# Side-chain requirements of a minibinder against FliJ

The target is the flagellar protein FliJ from Peptostreptococcaceae, a component of the bacterial flagellar export apparatus. Its binding site is a helical surface that mixes hydrophobic and aromatic side chains with polar and charged ones.

Target sequence: MKYKFKLQKVLDIKEKMEESKKAEINSINIDIQNLNRELENLIRVREYKKYELTQTMQEGIPISLLRFEENLVTSIDIKICKVKEAIFLLEERLKEKMKEYSQLAKEKKALEKLKERDLQKFKEYEKKEEDKFIDQIVTFKTIASN

Starting minibinder, 76 residues: SEEREKLIAKLQIMYDYYNIAKDLARSNLREVEALGLRKIIAKNPEEKAWYDALIKAYRKYKRKARRVKRQIKELQ

All structures and changes in binding described here are computational predictions, and none is confirmed by measurement.

The binder initially meets FliJ through two helices. Helix 1 runs from target Asn41, past Val45 and Tyr48, to Leu72 and Phe68, while helix 3 lies against target Ser64, Arg67 and Phe68. Every edit alters the binder, and each design is made from and compared with the parent, the best design up to that point.

## Helix 1 and the contact with Arg67

The p.Asp23Glu/p.Asn28Leu/p.Glu47Leu design has a lower predicted affinity for FliJ than the parent. On helix 1, position 23 has no stable target contact with either residue, and Leu28 only grazes target Phe68 and Asn71, much as Asn28 grazes Asn71. On helix 3, Leu47 cannot keep the salt bridge between Glu47 and target Arg67, and binder Trp50, Ala53 and Ala57 lose their packing. Loosening of this helix is a plausible cause, although no edit is isolated.

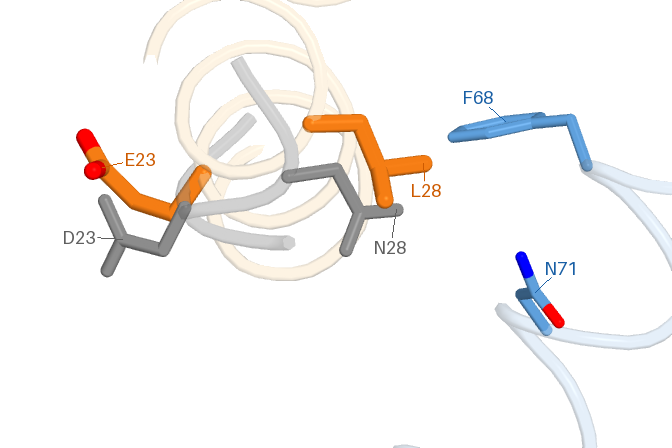
Binder edits p.Asn28Leu and p.Asp23Glu with target Phe68 and Asn71, showing old side chains in gray, new ones in orange and target residues in blue. The close-ups each come from a single predicted structure, whose polar contacts are dashed; some don't hold up in repeat predictions, and the text doesn't count them.

When p.Ile13Trp/p.Ala21Phe/p.Asn28Ser is modeled, the complex is destabilized. Trp13 keeps the isoleucine's contacts with target Arg44 and Val45, adding Tyr48 and a hydrogen bond to Asn41. Phe21 reaches beyond target Leu72 to Val45, Lys49 and Ile76, while Ser28 makes no lasting contact. The binder shifts, gaining polar contacts through its Lys60 and Tyr61 but losing the Asp16 hydrogen bond and part of the Tyr17 packing. The added bulk may displace helix 1.

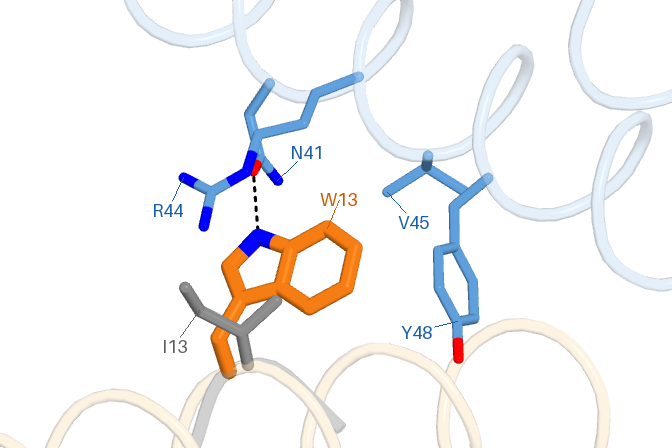
The p.Ile13Trp edit with target Asn41, Arg44, Val45 and Tyr48, the old binder superimposed on the new pose.

The predicted effect of p.Ala21Trp on affinity is strongly detrimental. The methyl group of Ala21 rests on target Leu72, whereas the tryptophan design has no reliable placement on FliJ. The helices probably approach too closely here to admit an indole ring.

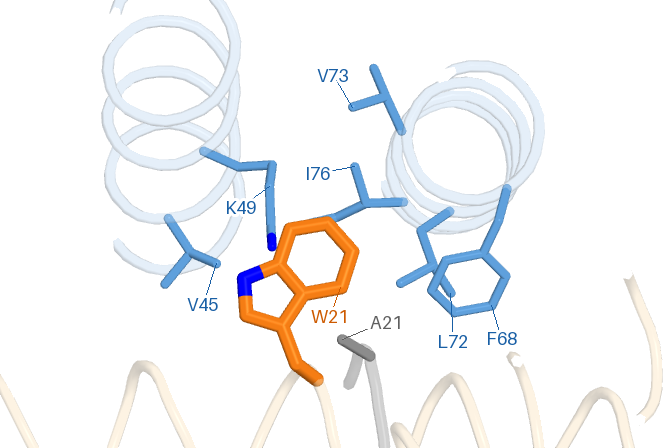
The p.Ala21Trp edit among target Val45, Lys49, Phe68, Leu72, Val73 and Ile76.

The p.Ile13Val/p.Tyr18Gly/p.Glu47Asp design may well bind far less tightly than the parent, and its position is unresolved. Valine shortens the side chain that covers target Arg44 and Val45, glycine removes a ring that packs against and hydrogen-bonds to target Tyr48, and aspartate offers less reach toward Arg67. Any of these could contribute.

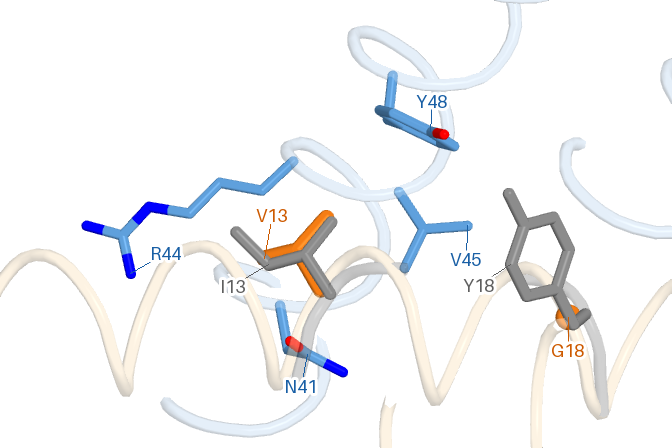
The p.Ile13Val and p.Tyr18Gly edits near target Asn41, Arg44, Val45 and Tyr48.

## The rim around Ser64, Phe68 and Asn71

The binder bearing p.Asn28Thr is predicted to hold FliJ about as well as the parent. Threonine gives up only a marginal contact with target Asn71. Elsewhere, binder Trp50 replaces Ala53 against target Ser64, and Ala57 leaves Phe68. Position 28 appears peripheral.

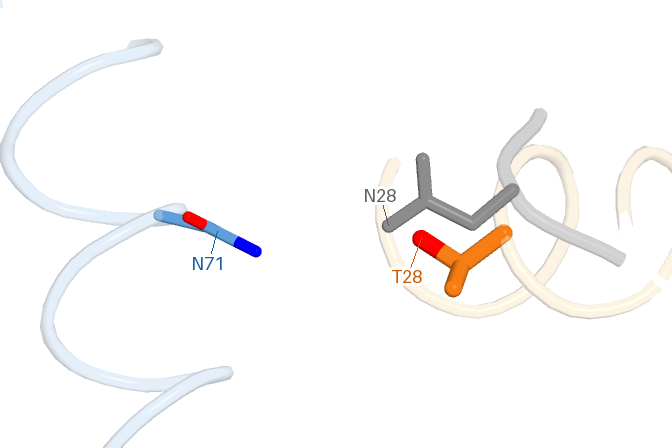
The p.Asn28Thr edit beside target Asn71.

The interface formed with p.Ala53Asp is likely about as good as the parent's. Where alanine packs against target Ser64, aspartate hydrogen-bonds to it and touches Leu65. Binder Trp50 moves from target Arg67 to Ser64, while the Glu47 salt bridge and the Ala57 contact disappear. Gains and losses may cancel, which suggests that the salt bridge is not indispensable.

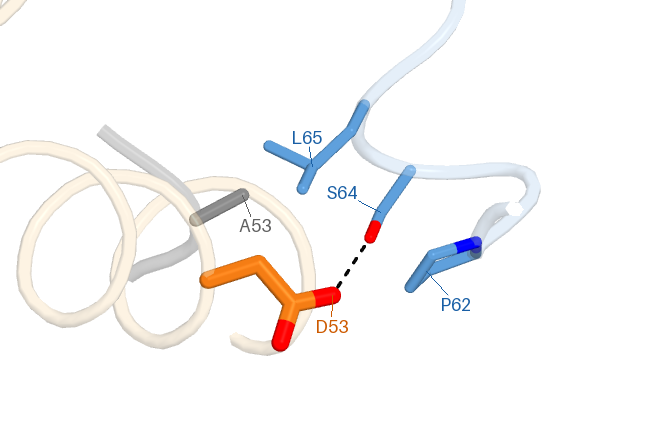
The p.Ala53Asp edit with target Pro62, Ser64 and Leu65.

The computed affinity of the p.Ala57Ser design is essentially maintained. Alanine packs against target Phe68, whereas serine only brushes Phe68 and Leu65, so this small contact seems to contribute little. None of the designs so far replaces the starting parent.

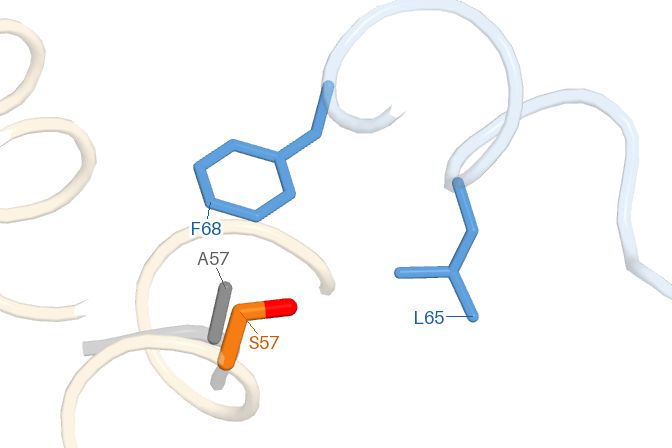
The p.Ala57Ser edit near target Leu65 and Phe68.

## Helix 1 from Asn41 to Leu72

With p.Asp16Ser, the modeled complex is stabilized. Both aspartate and serine hydrogen-bond to target Asn41, so the contacts do not explain the gain. A neutral hydroxyl may be cheaper to remove from water than a carboxylate, particularly near the hydrophobic target Val45. This design becomes the parent.

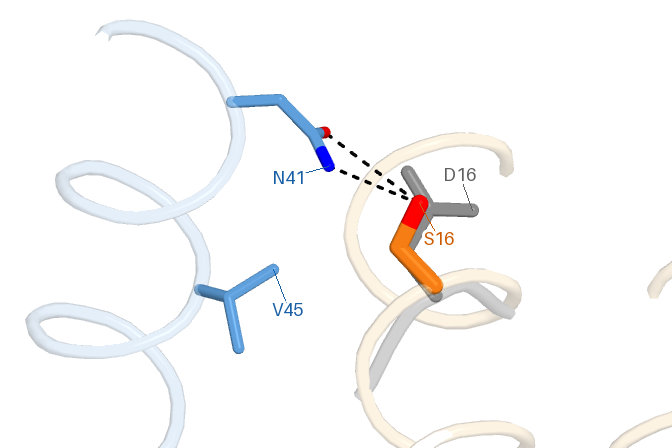
The p.Asp16Ser edit with target Asn41 and Val45.

The expected effect of p.Ile13Leu on affinity is detrimental. Leucine retains the packing on target Arg44 and Val45 and even adds Tyr48, so lost contacts are not the explanation. The branching of isoleucine may simply fit this surface better.

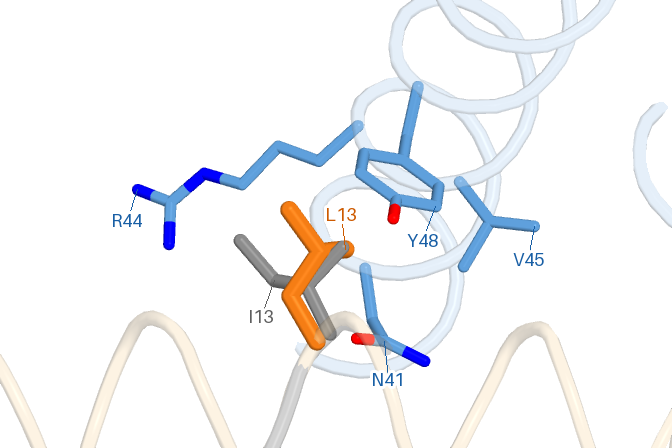
The p.Ile13Leu edit against target Asn41, Arg44, Val45 and Tyr48.

Taken together, the edits p.Ile13Ala/p.Ser16Arg/p.Glu47Val are predicted to weaken binding greatly, leaving no dependable pose. Alanine removes most of the side chain covering target Arg44 and Val45. Arginine replaces the small partner of Asn41 with a long cation not far from Arg44, and valine cannot pair with Arg67. Their separate costs are unknown.

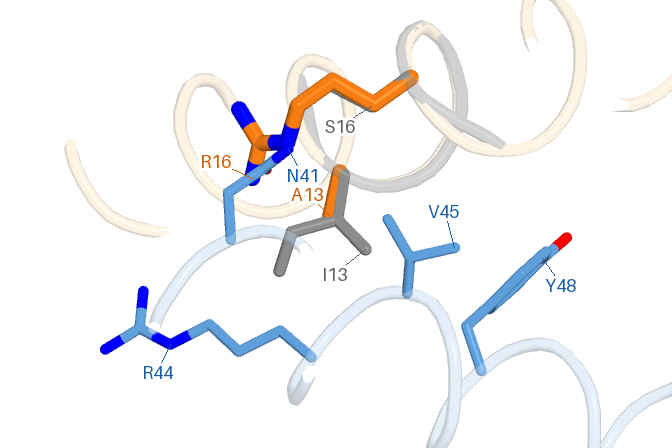
The p.Ile13Ala and p.Ser16Arg edits with target Asn41, Arg44, Val45 and Tyr48, the variant superimposed on the earlier design's pose.

The binder carrying p.Tyr18Lys/p.Ala21Gly/p.Leu54Pro is expected to attach far more weakly than the parent, and it cannot be placed with confidence. The edited residues previously supply a hydrogen bond to target Tyr48 and packing on Leu72 and Phe68, respectively. Glycine and proline also tend to destabilize helices, so the binder's own fold may suffer.

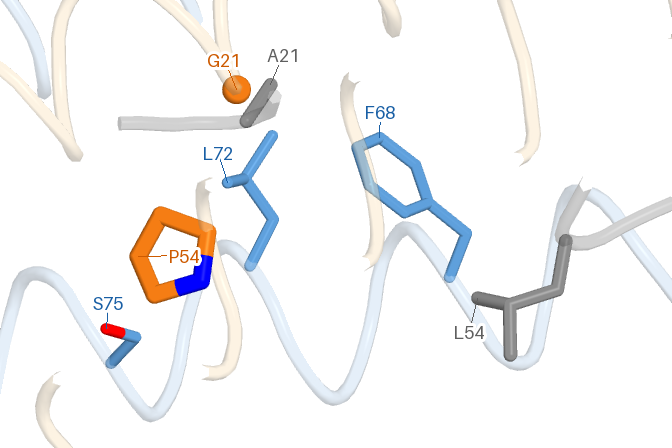
The p.Ala21Gly and p.Leu54Pro edits near target Phe68, Leu72 and Ser75.

With p.Ala21Met, the predicted interface is far poorer than the parent's, and no convincing arrangement replaces the one in which alanine meets target Leu72. Methionine is hydrophobic and flexible, yet fares as badly as tryptophan. Together with the shifted Phe21 design, this points to a lack of room at position 21.

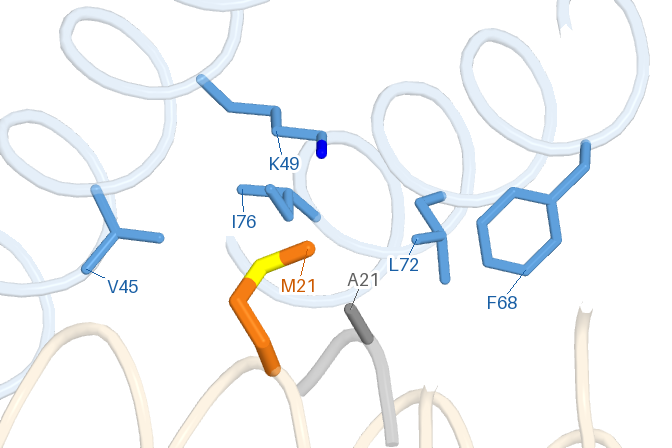
The p.Ala21Met edit among target Val45, Lys49, Phe68, Leu72 and Ile76.

## Helix 3 and the polar contacts

The p.Glu47Arg design shows decreased affinity in the prediction. Reversing the charge ends the salt bridge with target Arg67, and the new arginine finds no stable partner. Binder Trp50 and Ala57 also lose their contacts, although Ala53 gains one with target Leu65. Repulsion between the arginines may add to the cost of the missing bridge.

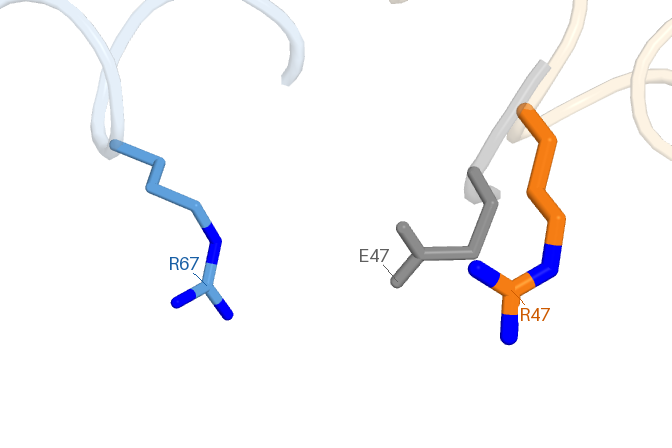
The p.Glu47Arg edit opposite target Arg67.

Modeling p.Tyr61Glu gives a strongly destabilized complex. In the parent, this helix 3 tyrosine packs on target Phe68 and hydrogen-bonds to Glu69, while glutamate maintains neither contact. The edit removes an aromatic surface and puts a negative charge near an acidic residue, and both changes probably matter.

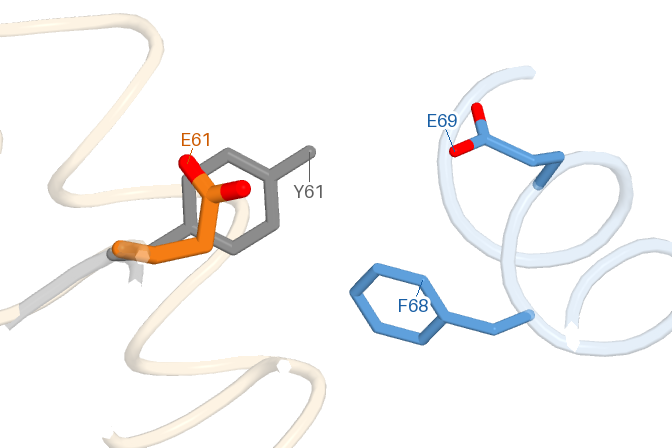
The p.Tyr61Glu edit with target Phe68 and Glu69.

The computed effect of p.Tyr17His/p.Glu47Gly/p.Leu54Lys on affinity is severely detrimental. Tyr17 packs against target Val45, Tyr48, Lys49, Glu52 and Leu72 and hydrogen-bonds to Lys49 and Glu52, whereas His17 has no persistent contact. Lys54 likewise loses the leucine's packing on target Phe68. The binder adopts a different pose, with Gly47 skimming target Leu7 and Val10 instead of pairing with Arg67. Altering both helices at once seems to cost it the original site.

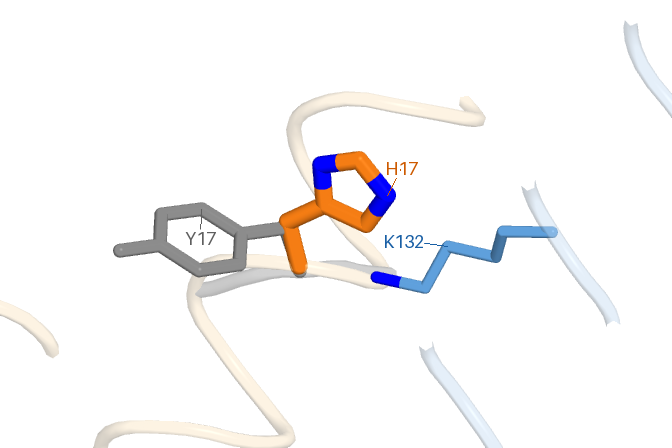
The p.Tyr17His edit with target Lys132, the old binder superimposed on the new pose.

The p.Glu5Lys/p.Ser16Asp/p.Glu47Ala design may well bind much less tightly than the parent. Position 5 stays clear of FliJ, and Asp16 still hydrogen-bonds to target Asn41. Ala47 loses the salt bridge to target Arg67, and binder Trp50 leaves that residue too, while Tyr18 gains packing on target Tyr48. Reversing the favorable serine edit and removing the bridge plausibly combine, although the contacts do not fully explain so large a decline.

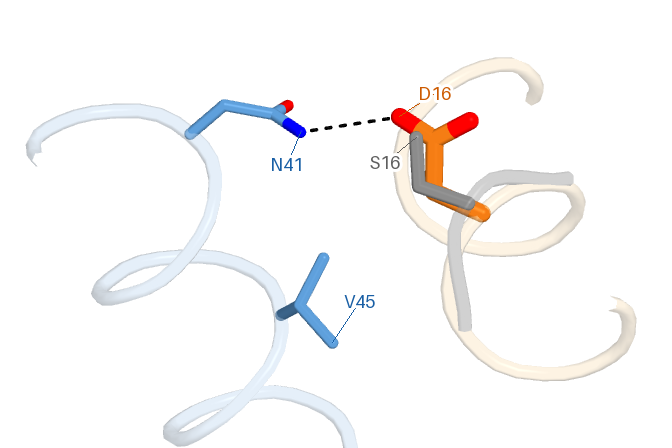
The p.Ser16Asp edit beside target Asn41 and Val45.

## The surface around Tyr48, Phe68 and Leu72

The binder bearing p.Tyr17Asn is predicted to hold FliJ far less well than the parent, with no trustworthy pose. Asparagine can form hydrogen bonds, but it probably lacks both the reach to engage target Lys49 and Glu52 and the surface to cover Val45, Tyr48 and Leu72 as tyrosine does.

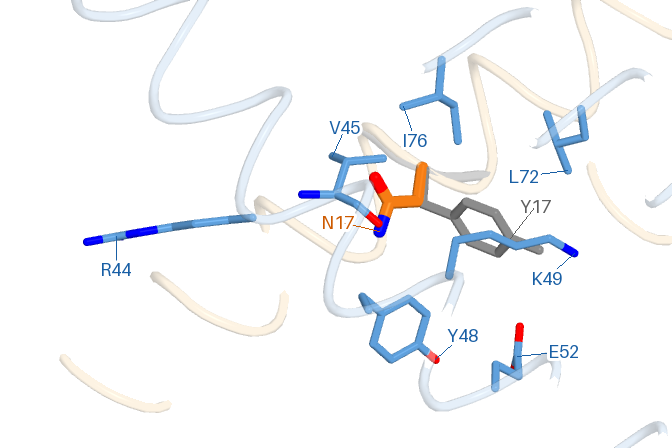
The p.Tyr17Asn edit with target Arg44, Val45, Tyr48, Lys49, Glu52, Leu72 and Ile76, the variant superimposed on the earlier design's pose.

The interface formed with p.Leu24Phe/p.Trp50Tyr/p.Ala53Val is likely better than the parent's. On helix 1, Phe24 meets the same target residues as leucine (Phe68, Asn71, Leu72 and Ser75) with a broader, flatter surface. Tyr50 keeps the tryptophan's packing on target Arg67, adds Phe68 and hydrogen-bonds to Asn71. Val53 extends the alanine's contact with target Ser64 to Leu65 and Phe68.

Binder Ile20 also moves from target Lys79 to Val45 and Ile76, and Ala25 leaves Phe68. Fuller enclosure of Phe68 is a reasonable explanation for the gain, but no single edit can be credited. All three are carried into the new parent.

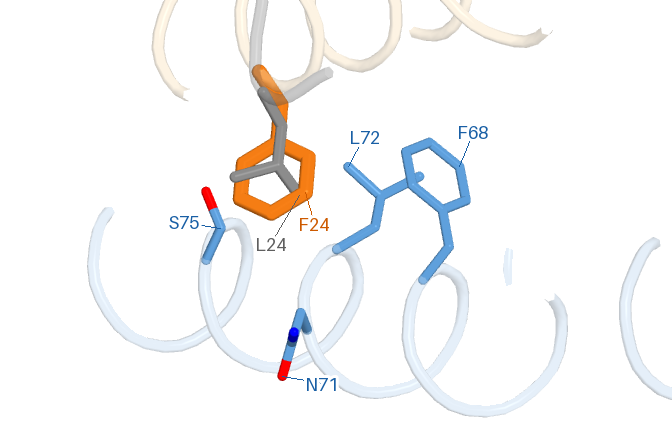
The p.Leu24Phe edit against target Phe68, Asn71, Leu72 and Ser75.

The predicted affinity of the p.Tyr17Trp design is decreased. Tryptophan still packs on target Val45, Tyr48, Lys49 and Leu72, but loses contact with Glu52 and both of the tyrosine's hydrogen bonds. Binder Ala21 also parts from Leu72. Since the decline is milder than with asparagine, a large ring apparently does part of the work, with the tyrosine hydroxyl and a closer fit supplying the rest.

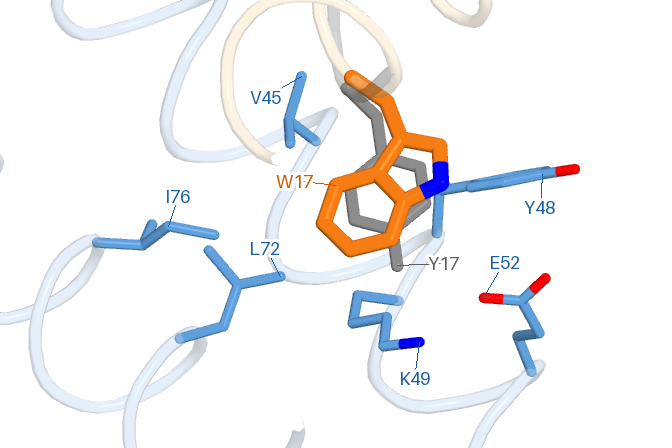
The p.Tyr17Trp edit among target Val45, Tyr48, Lys49, Glu52, Leu72 and Ile76.

## What FliJ asks of a binder

The best design carries p.Asp16Ser/p.Leu24Phe/p.Trp50Tyr/p.Ala53Val. Its interface is modeled with confidence, and it is predicted to bind far better than the starting design.

Final sequence: SEEREKLIAKLQIMYSYYNIAKDFARSNLREVEALGLRKIIAKNPEEKAYYDVLIKAYRKYKRKARRVKRQIKELQ

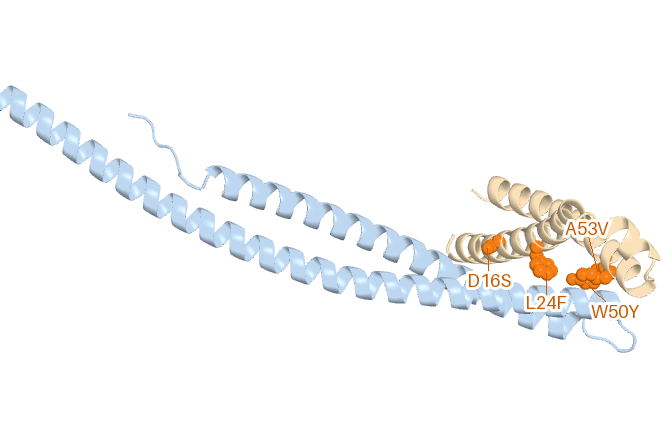
The whole final complex, with the target in pale blue, the binder in pale orange and the side chains that differ from the start as orange spheres.

On binder helix 1, the predictions favor tyrosine at position 17, where it combines hydrophobic packing with hydrogen bonds to target Lys49 and Glu52. They favor alanine at 21 against target Leu72, isoleucine over leucine at 13 against Arg44 and Val45, and serine over aspartate at 16 beside Asn41. Binder Met14 and Ile20 add packing, although neither is varied.

Around target Phe68, the predictions favor aromatic and aliphatic cover from binder Phe24, Tyr50 and Val53, supported as a group, alongside Leu54 and Tyr61. Glutamate at 47 complements target Arg67, though one design loses that bridge without evident cost. Positions 28 and 57 tolerate the small polar residues tested there singly.

The changes to avoid, on these predictions, are bulk at position 21, replacement of Tyr17, and like charges facing the target, whether arginine at 47 or glutamate at 61. Glycine and proline in the contact helices also warrant caution, although they appear only in combined edits. Additional contacts are not enough in themselves: the favored side chains add hydrophobic cover or a suitable hydrogen bond without displacing their neighbors.